Target, glutathione-specific gamma-glutamylcyclotransferase: MDEFWVFGYGSLMWRPGFDFIDASHARLFGYHRALCVKSHVHRGTPERPGLVLGLDRGGSCRGIAFSVAGEKTDQVLDYLRSRELVTHVYKERRVPIELRSGRRVHAVAYVVDRAHVQYAGDLSSGEAASIVRGAVGQSGPNEDYVINTVNHLRQMQISDHWLEQVARQIADPEGGMGGSDDGAGAPDVSSR

Starting design, a 64-residue minibinder: DKELRELMIEAYMINIEDIFRELGLKMKAAKGDGKEQEKIFKDFVKELIEFTQDFLKDFMEVAQ

Folding the sequences together gives this model.
Amino acid sequence: MDEFWVFGYGSLMWRPGFDFIDASHARLFGYHRALCVKSHVHRGTPERPGLVLGLDRGGSCRGIAFSVAGEKTDQVLDYLRSRELVTHVYKERRVPIELRSGRRVHAVAYVVDRAHVQYAGDLSSGEAASIVRGAVGQSGPNEDYVINTVNHLRQMQISDHWLEQVARQIADPEGGMGGSDDGAGAPDVSSR
Amino acid sequence: DKELRELMIEAYMINIEDIFRELGLKMKAAKGDGKEQEKIFKDFVKELIEFTQDFLKDFMEVAQ
């Protein structure tokens, strides 16, 4: 029986939307969480895009891994692909992760395609905060997306210094200069 | 930890494959435009070097 794991770094962590056997804190290697994806519908418009999370290459990312029953694998993959591969700014990958237990497995994750037009680049926290401030889409203000994401990460005991710095700089644009960017991780596209 | 280093190398290789695949796609899209192809290749070399340097920094910290 093939073991099947899914790695969440954004809304998937608190709203997986599929049945799973178990969940664990996990470290995904090779990608970090960042506001690196332009949002043209949910958190911005084509004329004034916002930013949403993605997994960008480099570093590592702390998140939640979900184990899925083998008989539900196809159903869960179909669901994830319909949720994540809308614009193809993300790619499906199997990536090594380490579970809280120390066990090492491969998980499906949706990582950024840097060649896609929605890739926003390797932004500093100040640059990201500037874009997020004032962007509004069908799901509401981009600021709310960022703040809600930070709050969920804290509730799940996951530190994301870079994203917290973005949130601080949204609230105080003059005060948040030049913090260290330690590769905090990457978001999902439209977690609503 | 030997197993942690192996995971890091595996993740590095996954990203390297994507960097090379992206190069191939961009070169095909720029077919017939030598100036654009030169720019694409220069950007690729810069990215490969920077990504590898960042990886080595993390890898050496784990290796002690």

The site lay mainly on the target's strands, where Phe29, Tyr31, Pro96 and His106 were accompanied by the basic residues Arg57, Arg93 and Arg104. The binder's first helix supplied most of the starting contacts, while its second reached target Arg57, Gly58 and the loop residue Arg114. All structures and binding outcomes were computed rather than measured.

## Trial 1: Asn15Gln

Against the target, the Asn15Gln variant was predicted to perform worse than the starting design. In the binder's first helix, Asn15 had hydrogen-bonded to target Tyr31 and the Gly30 backbone. Glutamine kept the Gly30 bond but exchanged Tyr31 for the target's Gly58 backbone, suggesting that its extra methylene placed the amide less favorably.

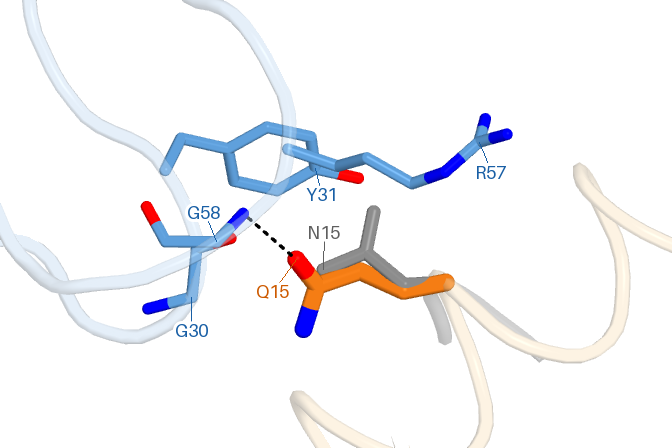
Asn15Gln, with the old side chain in gray, the new in orange, and target Gly30, Tyr31, Arg57 and Gly58 in blue. Here and below, any dashes link polar atoms that lie close in one sampled model; only those that persist from model to model count as bonds in the text.

## Trial 2: Asp58Ser

After Asp58Ser, the binder was expected to hold the target about as tightly as before. Asp58, in the binder's second helix, had only grazed target Gly59, and serine made no lasting contact. The starting sequence remained the working design.

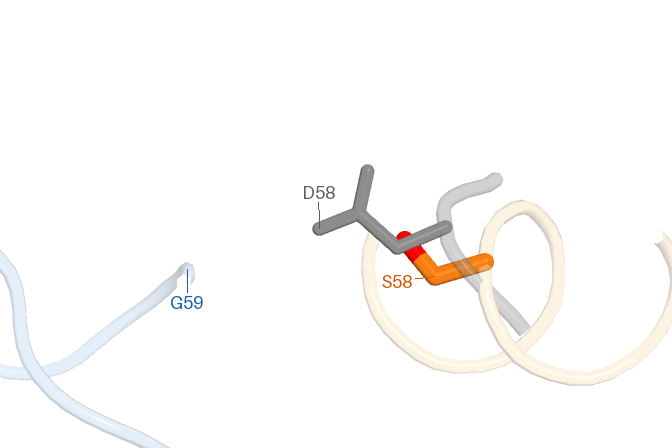
Asp58Ser beside target Gly59.

## Trial 3: Asn15His

When Asn15His was modeled, the complex was strongly destabilized. The variant could not be placed reliably, so its contacts were unknown. The imidazole ring may have been too bulky for the space beside target Gly30 and Tyr31.

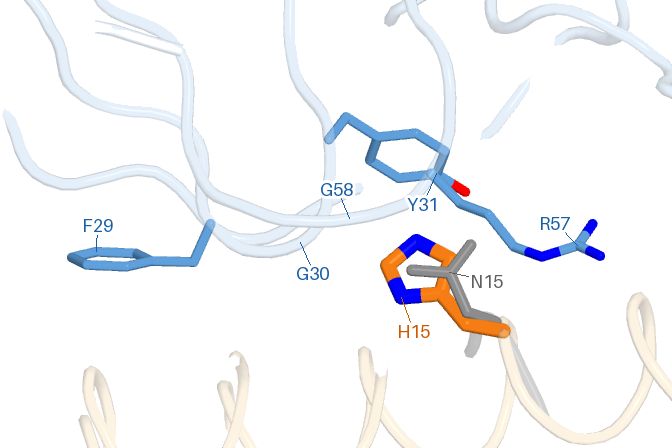
Asn15His with target Phe29, Gly30, Tyr31, Arg57 and Gly58.

## Trial 4: Leu7Ser and Glu50Lys

Together, Leu7Ser and Glu50Lys tightened the binder's predicted grip. In the first helix, serine retained leucine's packing against target Phe29 and Pro96 but not Arg104. That arginine instead met binder Leu4 and traded its salt bridge with binder Glu3 for a backbone hydrogen bond. Position 50, in the second helix, made no persistent contact before or after. The smaller serine may have let the helix settle, although neither mutation was tested alone. Both entered the working design.

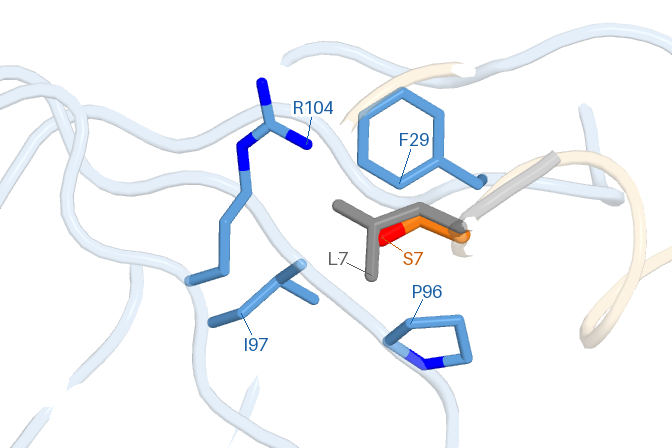
Leu7Ser with target Phe29, Pro96, Ile97 and Arg104.

## Trial 5: Ile14Val and Asn15Asp

The variant carrying Ile14Val and Asn15Asp was predicted to perform far worse than the working design. Valine packed against target Arg93, which isoleucine had only brushed. Aspartate kept the hydrogen bond to target Tyr31 but lost that to the Gly30 backbone, plausibly because a carboxylate cannot donate one. The binder also shifted, and its Asp1 lost a salt bridge to target Arg104. The mutations' effects could not be separated.

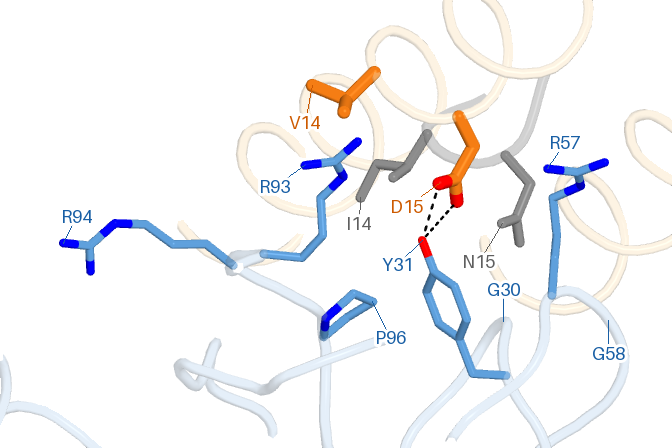
Ile14Val and Asn15Asp with target residues including Gly30, Tyr31, Arg57 and Arg93.

## Trial 6: Asn15Gln

After Asn15Gln, now in the Ser7 and Lys50 background, the binder was expected to hold on far more loosely than the working design. Glutamine rested against target Gly30 and Tyr31 without asparagine's hydrogen bonds, and binder Glu10 lost its packing against target Pro96. Again, the longer amide appeared to fit poorly.

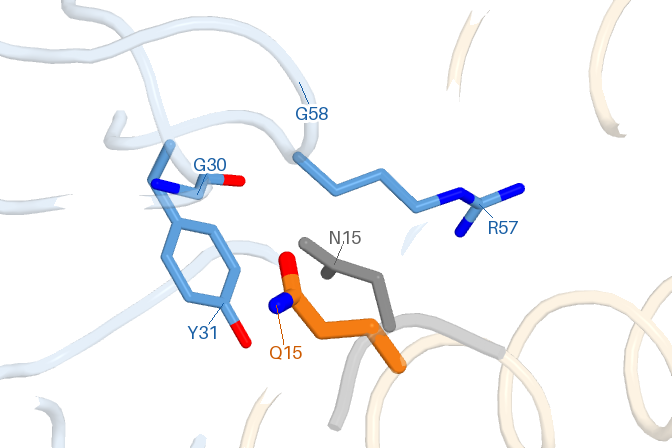
Asn15Gln with target Gly30, Tyr31, Arg57 and Gly58.

## Trial 7: Phe51Tyr

Modeling Phe51Tyr gave a less stable complex than the working design. This second-helix ring moved from target Arg57 to Gly58, and binder Ser7 lost contact with target Pro96. The added hydroxyl may have disrupted favorable packing between the ring and the arginine.

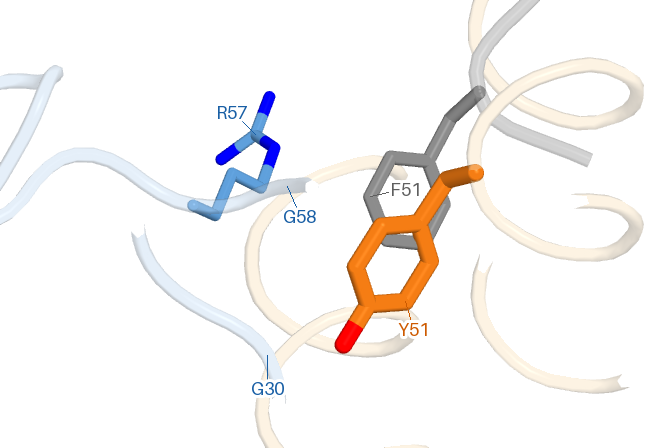
Phe51Tyr with target Gly30, Arg57 and Gly58.

## Trial 8: Glu10Ile and Asp58Thr

The binder was altered by Glu10Ile and Asp58Thr, and its predicted grip loosened. First-helix Glu10 had packed against target Pro96 and His106 and hydrogen-bonded to the latter, whereas isoleucine engaged neither. The binder shifted, so that target Phe29 met its Thr58 and Met8 instead of its Ser7 and Ala11. Losing the glutamate contacts was a plausible cause, but neither mutation was isolated.

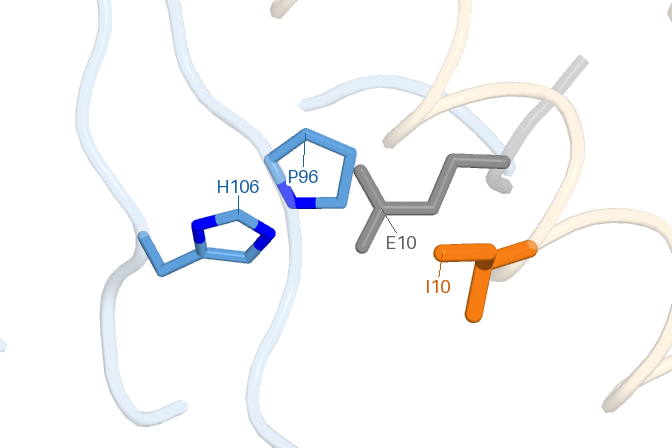
Glu10Ile with target Pro96 and His106.

## Trial 9: Glu10Phe and Glu22Arg

Against the target, the variant with Glu10Phe and Glu22Arg was predicted to fare far worse than the working design. No dependable binding arrangement emerged. Phenylalanine could not supply glutamate's hydrogen bond to target His106, and arginine reversed a first-helix charge previously paired with target Arg57. Either change, or both, could have been responsible.

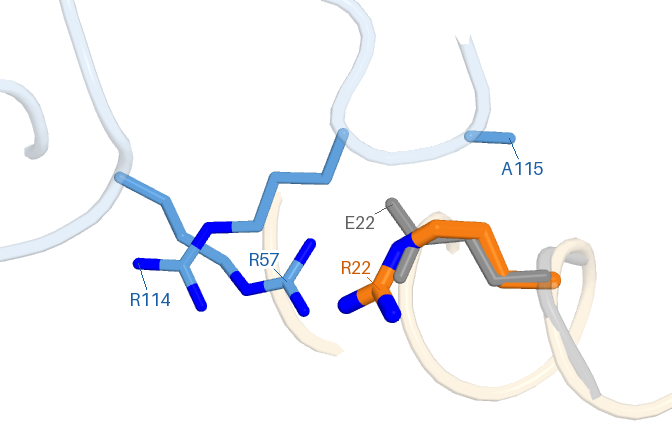
Glu22Arg, overlaid on the earlier design's pose, with target Arg57, Arg114 and Ala115.

## Trial 10: Glu17Ser

After Glu17Ser, the computed hold on the target was about as tight as the working design's. Neither side chain at this first-helix position engaged the target consistently, and binder Glu3 merely swapped its backbone hydrogen bond to target Arg104 for a salt bridge. The mutation was not retained.

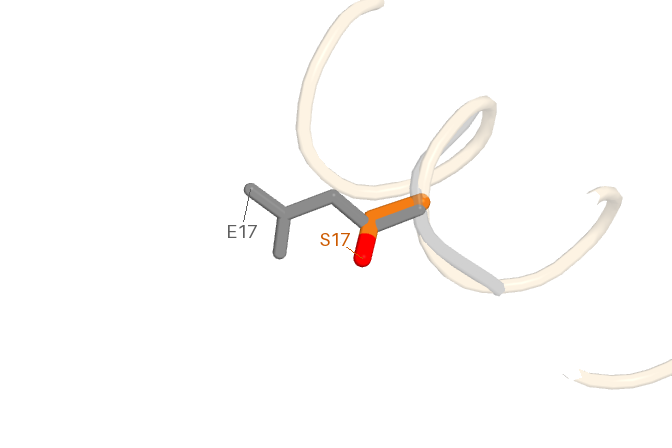
Glu17Ser, with no target residue near enough to be drawn.

## Trial 11: Ile14Gln

When Ile14Gln was modeled, the complex was destabilized. Isoleucine had lightly touched target Tyr31, Arg93, Arg94 and Pro96, while glutamine settled against Arg93. The binder shifted, its Ser7 leaving target Phe29 for His106 and its Glu10 leaving target Pro96. Valine had also met target Arg93 in a shifted complex, so closer contact there did not appear helpful in itself.

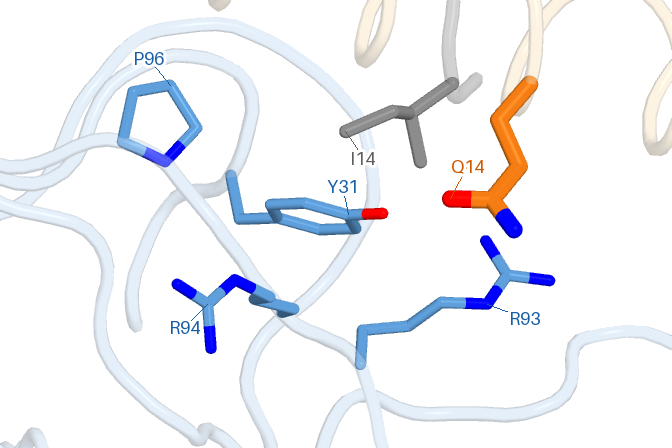
Ile14Gln with target Tyr31, Arg93, Arg94 and Pro96.

## Trial 12: Ile19Asp

Ile19Asp loosened the binder's predicted grip. At this first-helix position, packing against target Arg57 gave way to a salt bridge with it. However, binder Glu22 lost its own bridge to that arginine, and binder Glu47 lost its bridge to target Arg114. The new carboxylate probably competed with the existing acids while removing a nonpolar contact.

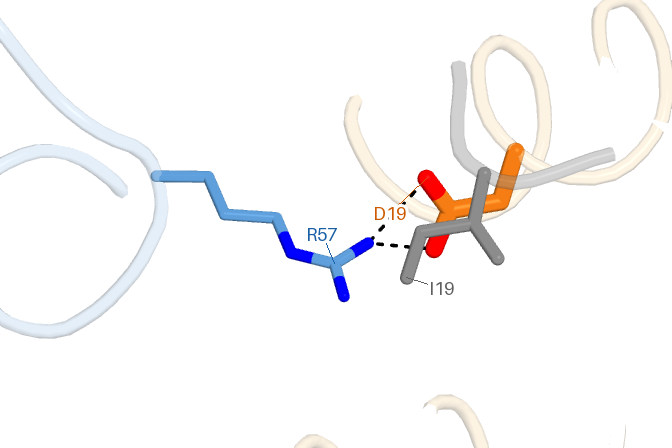
Ile19Asp beside target Arg57.

## Trial 13: Ala11Ile

Against the target, the Ala11Ile variant was predicted to perform better than the working design. First-helix Ala11 had contacted target Phe29, whereas isoleucine reached Tyr31. As the binder shifted, its Leu4 and Ser7 left target Phe29, the leucine meeting target Pro96 and the serine hydrogen-bonding to target His106. The larger nonpolar side chain may have seated the helix better. Ala11Ile joined the working design.

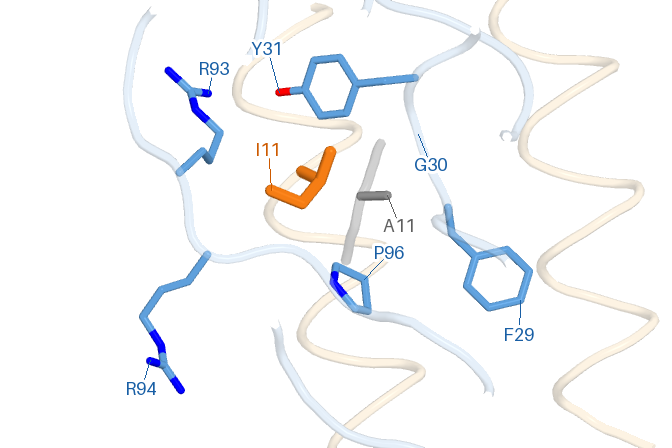
Ala11Ile with target residues including Phe29, Tyr31 and Pro96.

## Trial 14: Met8Leu and Glu47Arg

After Met8Leu and Glu47Arg, the binder was expected to hold on far more loosely than the working design. Leucine preserved methionine's first-helix packing against target Phe29 and Pro96. In the second helix, arginine paired with target Asp122 but forfeited glutamate's salt bridges to target Arg57 and Arg114. Binder Asn15 also disengaged from target Tyr31. The charge reversal seemed the likelier cause, though it was not tested alone.

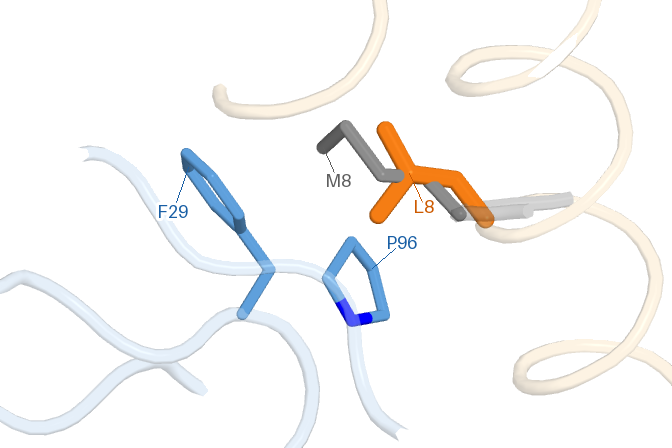
Met8Leu with target Phe29 and Pro96.

## Trial 15: Leu4Ile

When Leu4Ile was modeled, the complex was stabilized. Near the start of the first helix, isoleucine kept leucine's contacts with target Pro96 and Arg104 and added Val105 and His106. Binder Ile11 gained packing against target Val95 and Pro96, although binder Asn15 no longer packed against target Tyr31. Branching nearer the backbone apparently suited this strand surface, and the mutation was carried forward.

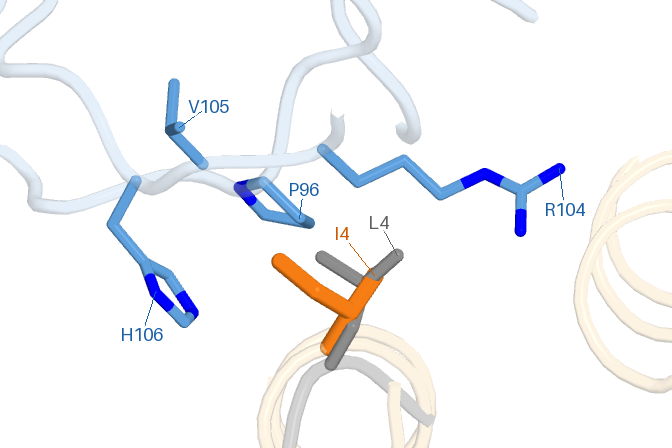
Leu4Ile, with the old binder overlaid on the new pose, beside target Pro96, Arg104, Val105 and His106.

## Trial 16: Ile4Asn

Altering the working design by Ile4Asn loosened its predicted grip. Asparagine still touched target Arg104 and hydrogen-bonded to the Val105 backbone, but lost the packing against Pro96, Val105 and His106. Binder Ile11 also left target Val95 and Pro96. The polar bond apparently did not compensate for the lost nonpolar contact.

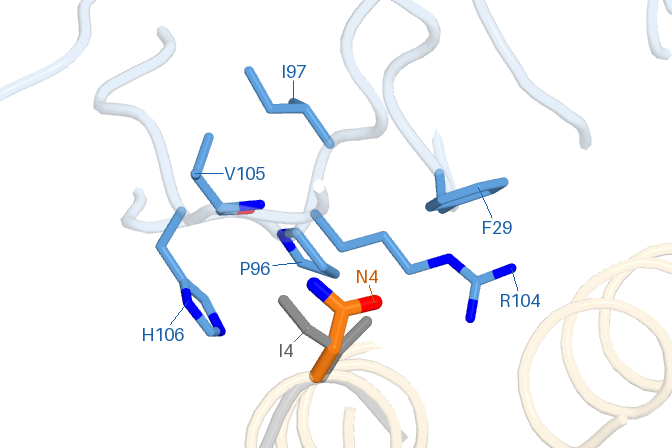
Ile4Asn with target residues including Pro96, Arg104, Val105 and His106.

## Final design and target preferences

The best design, from trial 15, combined Leu4Ile, Leu7Ser, Ala11Ile and Glu50Lys and was predicted to bind far better than the starting design.

Final sequence: DKEIRESMIEIYMINIEDIFRELGLKMKAAKGDGKEQEKIFKDFVKELIKFTQDFLKDFMEVAQ

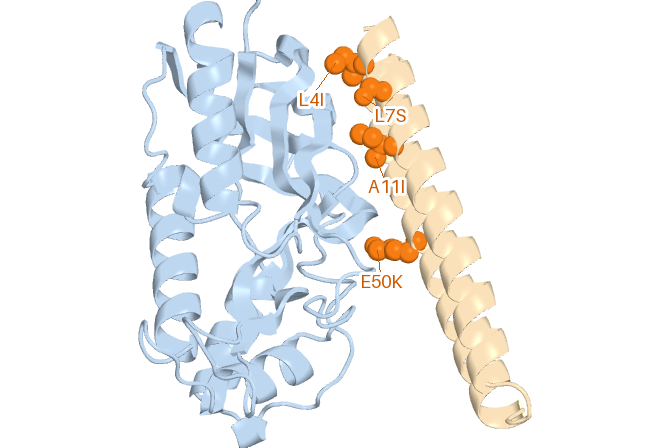
The final complex, with the target in pale blue, the binder in pale orange and the side chains changed from the start as orange spheres.

The predictions favored a nonpolar face on the binder's first helix, with Ile4 against target Pro96 and Arg104 through His106, Met8 against target Phe29 and Pro96, and Ile11 against target Tyr31, Val95 and Pro96. Among these, the binder's small Ser7 hydrogen-bonded to target His106, although its contribution was never separated from that of Glu50Lys. Asparagine was preferred at binder position 15, even though it only packed against target Arg57 in the final model.

Around target Arg57, the favored design combined packing from binder Ile19 and Phe51 with salt bridges from binder Glu22 and Glu47, the latter also reaching target Arg114. Binder Asp58 and Glu61 paired with target Arg27 in the final model, but the value of those bridges was untested.

The predictions argued against replacing binder Asn15 or adding polarity at binder positions 4, 14, 19 and 51, even where a new hydrogen bond or salt bridge formed. On the less direct evidence of paired mutations, they also favored keeping glutamate at binder position 10 and avoiding positive charge at positions 22 and 47, opposite the target's arginines.